Client: A phenylalanine stands out on a strand of my target, the exosporium leader peptide from Bacillaceae, possibly just one domain of the protein.

The target sequence is MVTVKSFSFNEAAIGSFSLPLTLPAGQEFFLTSIIASNIAPGDQLKFDGTIGWSVNAVLPGLAELIIRIRRGSSTGPVVFETSDNLFLSVNLGGSLLGNITTSVNHAEIAQVGTPTSETYFLTARFQNLLNIGTTSIVGPVHFSGTVYGP

My starting 93-residue minibinder is LFVYRDQFSYPYSSSAASLAERRRRRRDRLERLKAFAREESRELLAALREALDDDGGGGGSSSDAARILILILAIARLYVLFEYLERELRRFQ

Consultant: That is the target's Phe87. Every structure here, and every gain, loss or tie, is computed rather than measured. The starting design has no reliable docked position. Each round is compared with the parent, the best design so far.

Client: The first round is E40Q, in the binder's first helix.

Consultant: It is predicted to be harmless, with no gain. Removing the charge leaves the pose unresolved, so the parent stays.

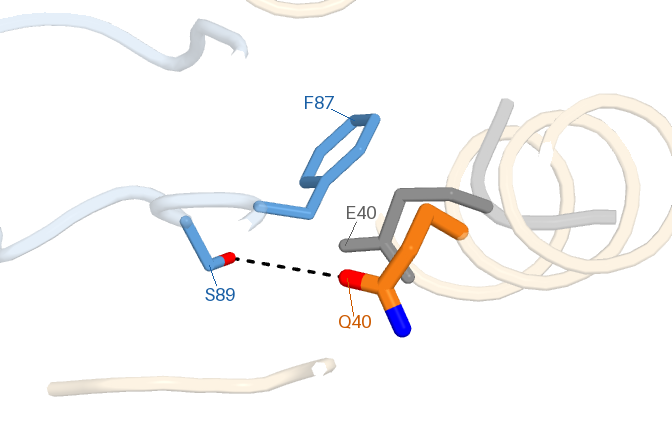
E40Q with target Phe87 and Ser89; close-ups show the old side chain gray, the new orange and target residues blue. In every panel, a dashed line is a polar contact in that particular model; the text counts only contacts that most of the models share.

Client: And L78E, in the second helix?

Consultant: Expect a weaker binder. Neither version docks convincingly, so contacts cannot explain it, though a charge replacing leucine might disturb helix packing.

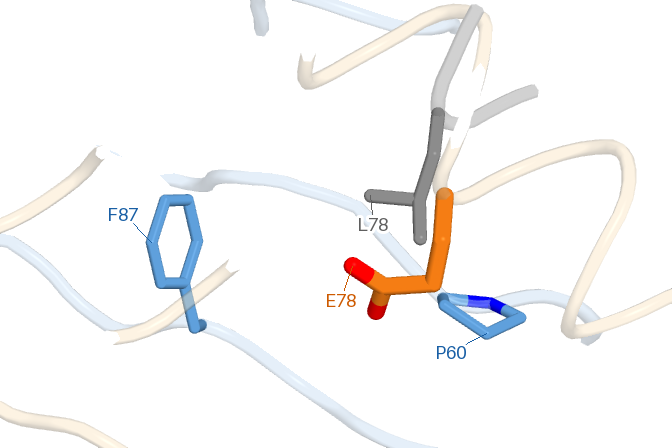
L78E with target Pro60 and Phe87.

Client: What about S9T, on the binder's strand?

Consultant: The prediction is essentially unchanged. Threonine keeps the hydroxyl and adds a methyl, but the pose remains uncertain and Ser9 stays.

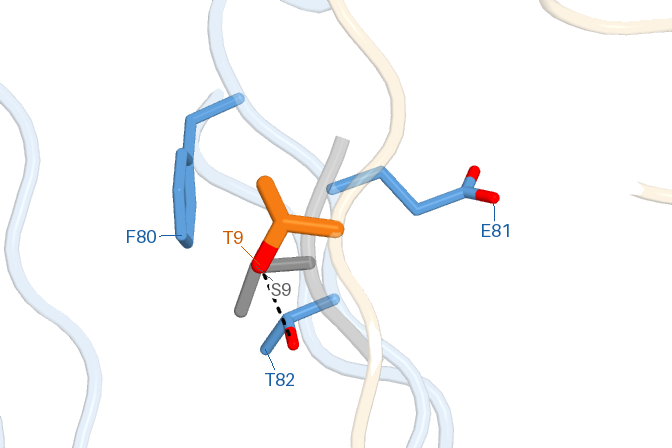
S9T with target Phe80, Glu81 and Thr82.

Client: R77S, in the second helix?

Consultant: This substitution is predicted to be neutral. Shedding the long, positive side chain yields no dependable pose, and it is not kept.

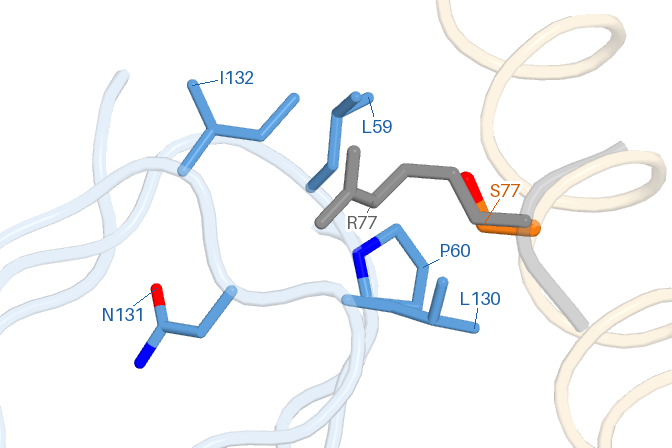
R77S with target Leu59, Pro60 and Leu130.

Client: How does Y4F fare on the strand?

Consultant: It is predicted to make little difference. A pose does emerge, with binder Phe4 packing against target Phe87 and hydrogen-bonding to it backbone to backbone, but the parent keeps Tyr4.

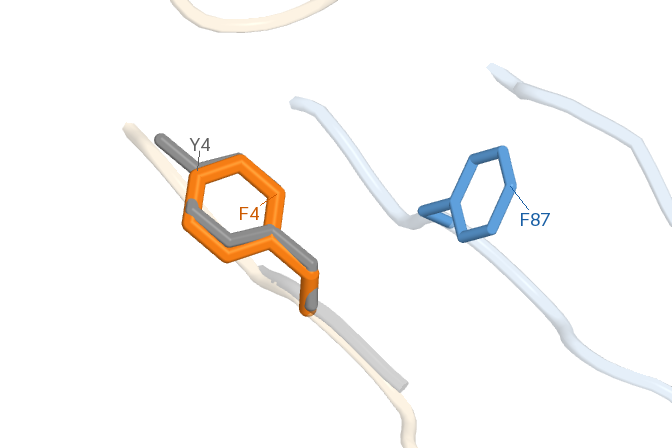
Y4F with target Phe87.

Client: L44V, in the first helix?

Consultant: This is expected to be a stronger binder, and it becomes the parent. The design now has a defined pose, yet Val44 makes no consistent target contact. The smaller side chain may act indirectly, through the binder's own packing.

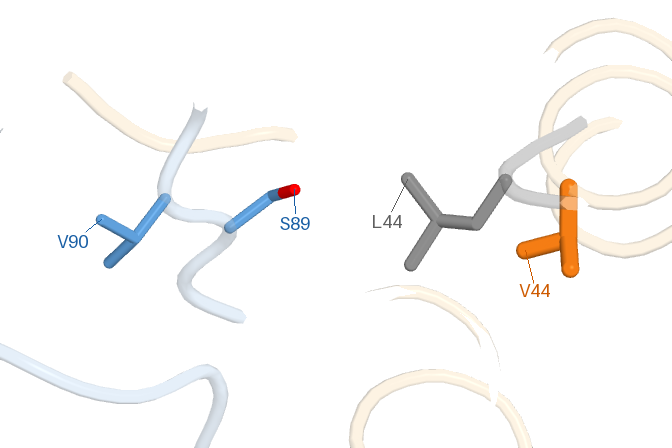
L44V with target Ser89 and Val90.

Client: What does Q7R do on the strand?

Consultant: It is predicted to be very harmful. Binder Gln7 hydrogen-bonds to target Thr82 and the Ser103 backbone while lying against Asp84. With arginine the pose is no longer reliable, suggesting that the amide's fit matters more than an opposite charge near Asp84.

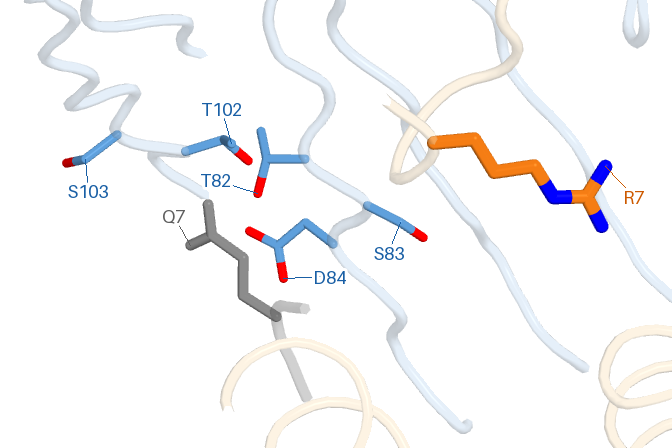
Q7R, laid onto the parent's pose, with target Thr82, Asp84 and Ser103.

Client: D6L+I70F, on the strand and second helix?

Consultant: Together they are expected to give a much weaker binder. In the parent, Asp6 bonds through its backbone to target Asn85, and Ile70 rests against target Leu92. The variant has no settled pose, and this round cannot apportion the blame.

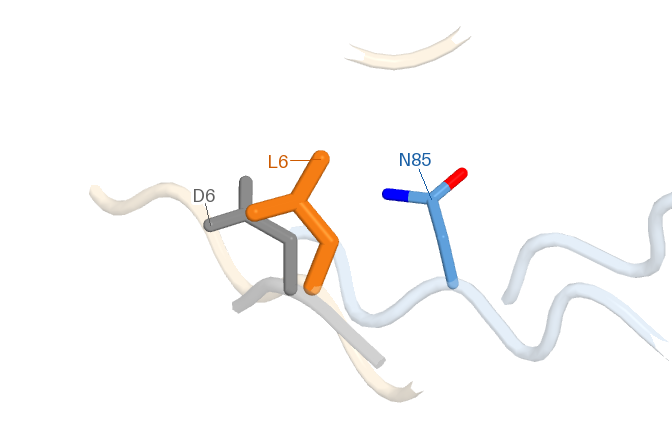
D6L with target Asn85.

Client: And I70F alone?

Consultant: It too is predicted to be severely harmful. Docking again becomes uncertain, perhaps because a rigid ring cannot fit where isoleucine meets target Leu92. That could account for the previous round, leaving D6L's own effect unknown.

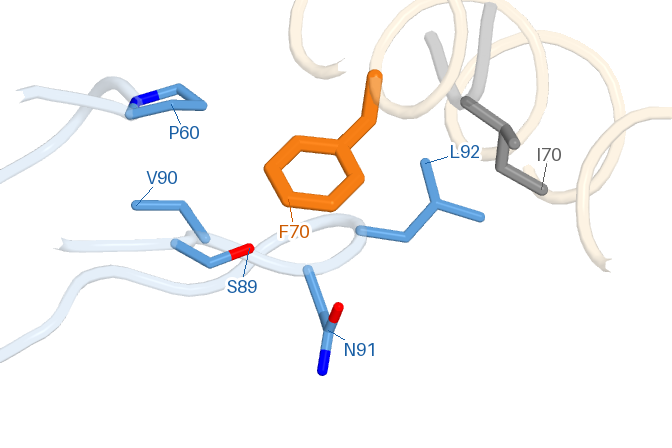
I70F, laid onto the parent's pose, with target Val90, Asn91 and Leu92.

Client: F2P, in the loop before the strand?

Consultant: A far weaker binder is expected. Binder Phe2 packs against target Leu86, whereas the proline variant lacks a trustworthy pose. Proline removes the aromatic surface and constrains the backbone, and either could matter.

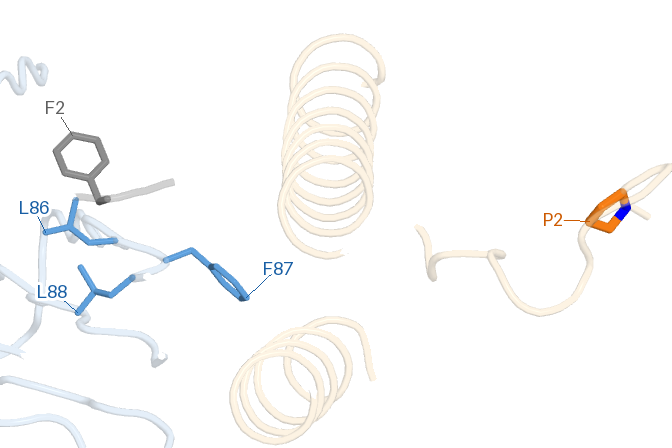
F2P, laid onto the parent's pose, with target Leu86, Phe87 and Leu88.

Client: R87Y, in the binder's second helix?

Consultant: The predicted harm is large. Binder Arg87 forms a salt bridge with target Glu64 and a hydrogen bond to Asn85. Tyrosine cannot supply the positive charge, which plausibly explains why the pose becomes uncertain.

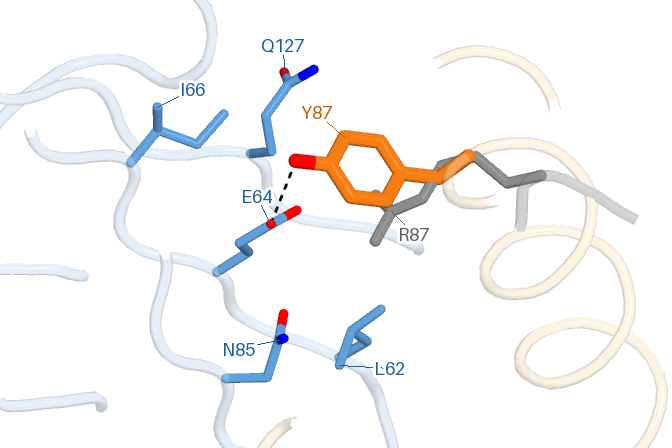
R87Y with target Glu64 and Asn85.

Client: L1S+R77E, at the N-terminus and in the second helix?

Consultant: The pair is predicted to be helpful and is carried forward. Binder Leu1 touches target Leu96, while Ser1 instead makes a backbone hydrogen bond to Ser95. Glu77 keeps arginine's contact with target Pro60 and hydrogen bond to Ser89, and adds packing on Phe87 and Ser89.

Elsewhere, binder Phe2 reaches target Ile100, and Val3 gains packing on Phe87 as Tyr4 and Tyr84 lose it. Neither substitution can be credited alone.

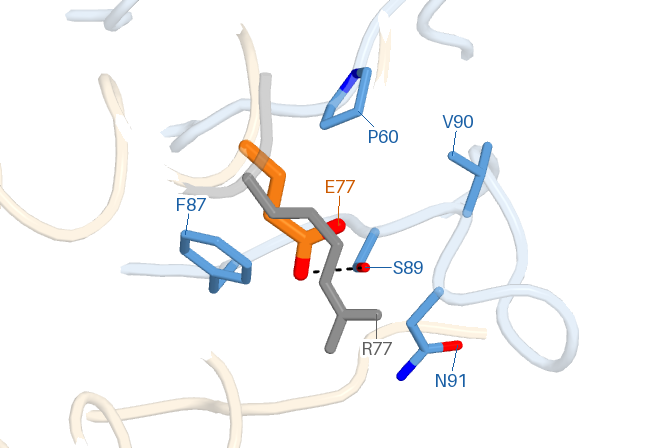
R77E with target Pro60, Phe87 and Ser89.

Client: F8V+S9T, both on the strand?

Consultant: This combination is expected to be a weaker binder. Val8 keeps phenylalanine's backbone bonds to target Thr82 and Ser83. Thr9 retains serine's contact with Phe80 and hydrogen bond to Thr82, but no longer packs on Thr82. Binder Tyr12 loses its backbone pairing with target Val79, and binder Tyr79 leaves Leu130, although Glu83 gains target Leu129. The end of the strand may be loosening.

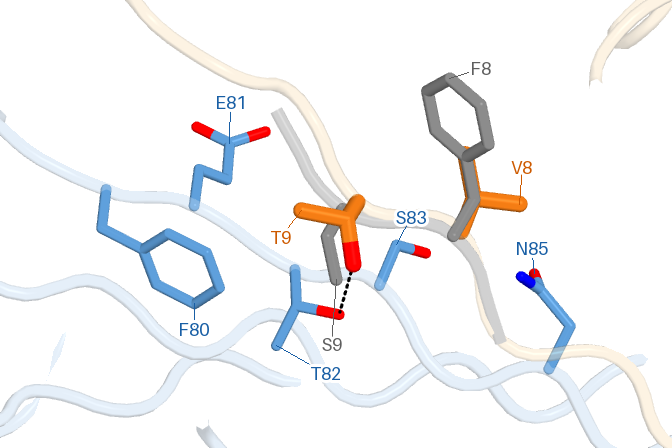
F8V+S9T with target Phe80, Thr82 and Ser83.

Client: V3T, near the start of the strand?

Consultant: That is predicted to be strongly harmful. Binder Val3 pairs with the backbone of target Phe87 and packs on Phe87 and Ser89; threonine only touches Leu86. Binder Tyr4 regains Phe87, but Arg5 loses Leu86. The two side chains have similar shapes, so the position probably needs to be nonpolar.

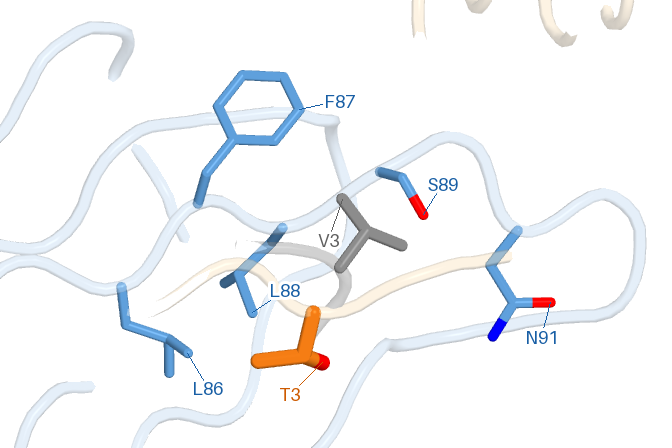
V3T with target Leu86, Phe87 and Ser89.

Client: And F8V alone?

Consultant: It is expected to be a stronger binder, making it the new parent. The backbone bonds to target Thr82 and Ser83 persist. Binder Arg29 now hydrogen-bonds to Ser83, side chain and backbone, perhaps using room vacated by the ring. Tyr4 packs on target Phe87 again, while Glu77 loses its packing on Ser89.

This points to S9T as the liability in the earlier pair, despite its neutral showing when the design had no clear pose.

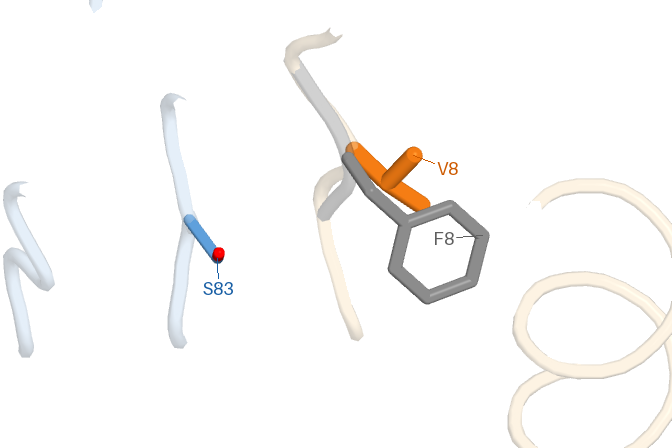
F8V with target Ser83.

Client: L81I, in the second helix?

Consultant: The prediction is a much weaker binder. Both isomers pack on target Phe87, but binder Arg29 loses Ser83 and Glu77 loses Phe87. New contacts, from binder Asp6 to target Asn85, Tyr79 to Leu129 and Val80 to Leu62, do not compensate. Isoleucine branches closer to the backbone, which may shift the helix.

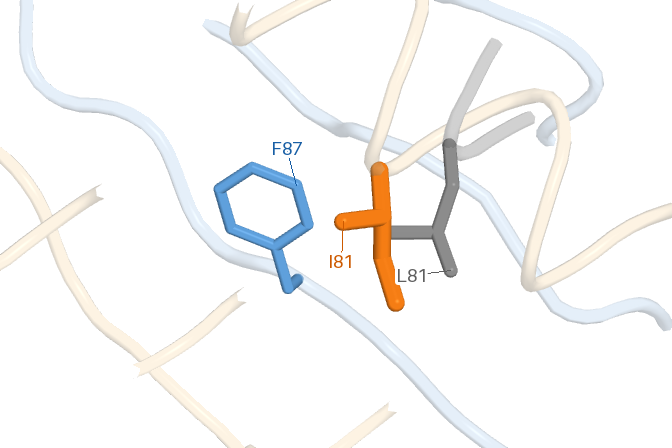
L81I with target Phe87.

Client: Which design is best overall?

Consultant: The one carrying L1S+F8V+L44V+R77E. It is expected to be a far stronger binder than the start, with a confidently modelled interface.

Its sequence is SFVYRDQVSYPYSSSAASLAERRRRRRDRLERLKAFAREESREVLAALREALDDDGGGGGSSSDAARILILILAIAELYVLFEYLERELRRFQ

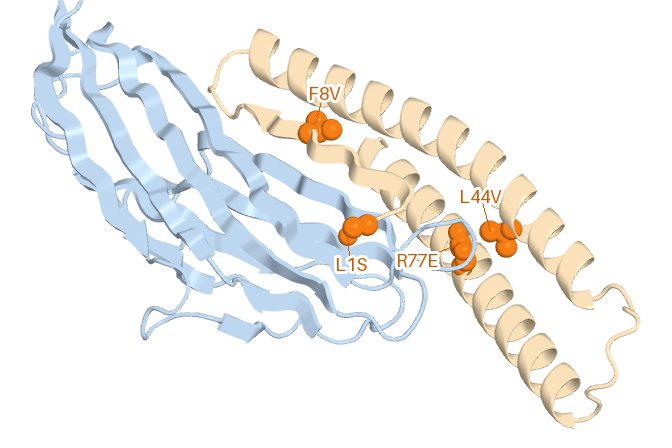
The final complex, with the target pale blue, the binder pale orange and side chains that differ from the start as orange spheres.

Client: What does this target want from a binder?

Consultant: The predictions favor a strand that pairs with the target's backbone from Val79 to Phe87, plus helices that surround Phe87 with the binder's Phe36, Val80, Leu81 and Tyr84, alongside Tyr4 from the strand.

Along that strand, they favor hydrophobic Phe2 and Val3, an amide at position 7, valine over phenylalanine at 8 and serine at 9. Positive side chains meet the target's acids: binder Arg5 pairs with Asp84, and Arg87 and Arg91 with Glu64. Away from steady contact, valine is preferred to leucine at binder position 44.

They disfavor proline at binder position 2, threonine at 3 and probably 9, arginine at 7, phenylalanine at 70, glutamate at 78, isoleucine at 81 and tyrosine at 87. Near target Phe87, even a swap that preserves size can carry a large predicted cost.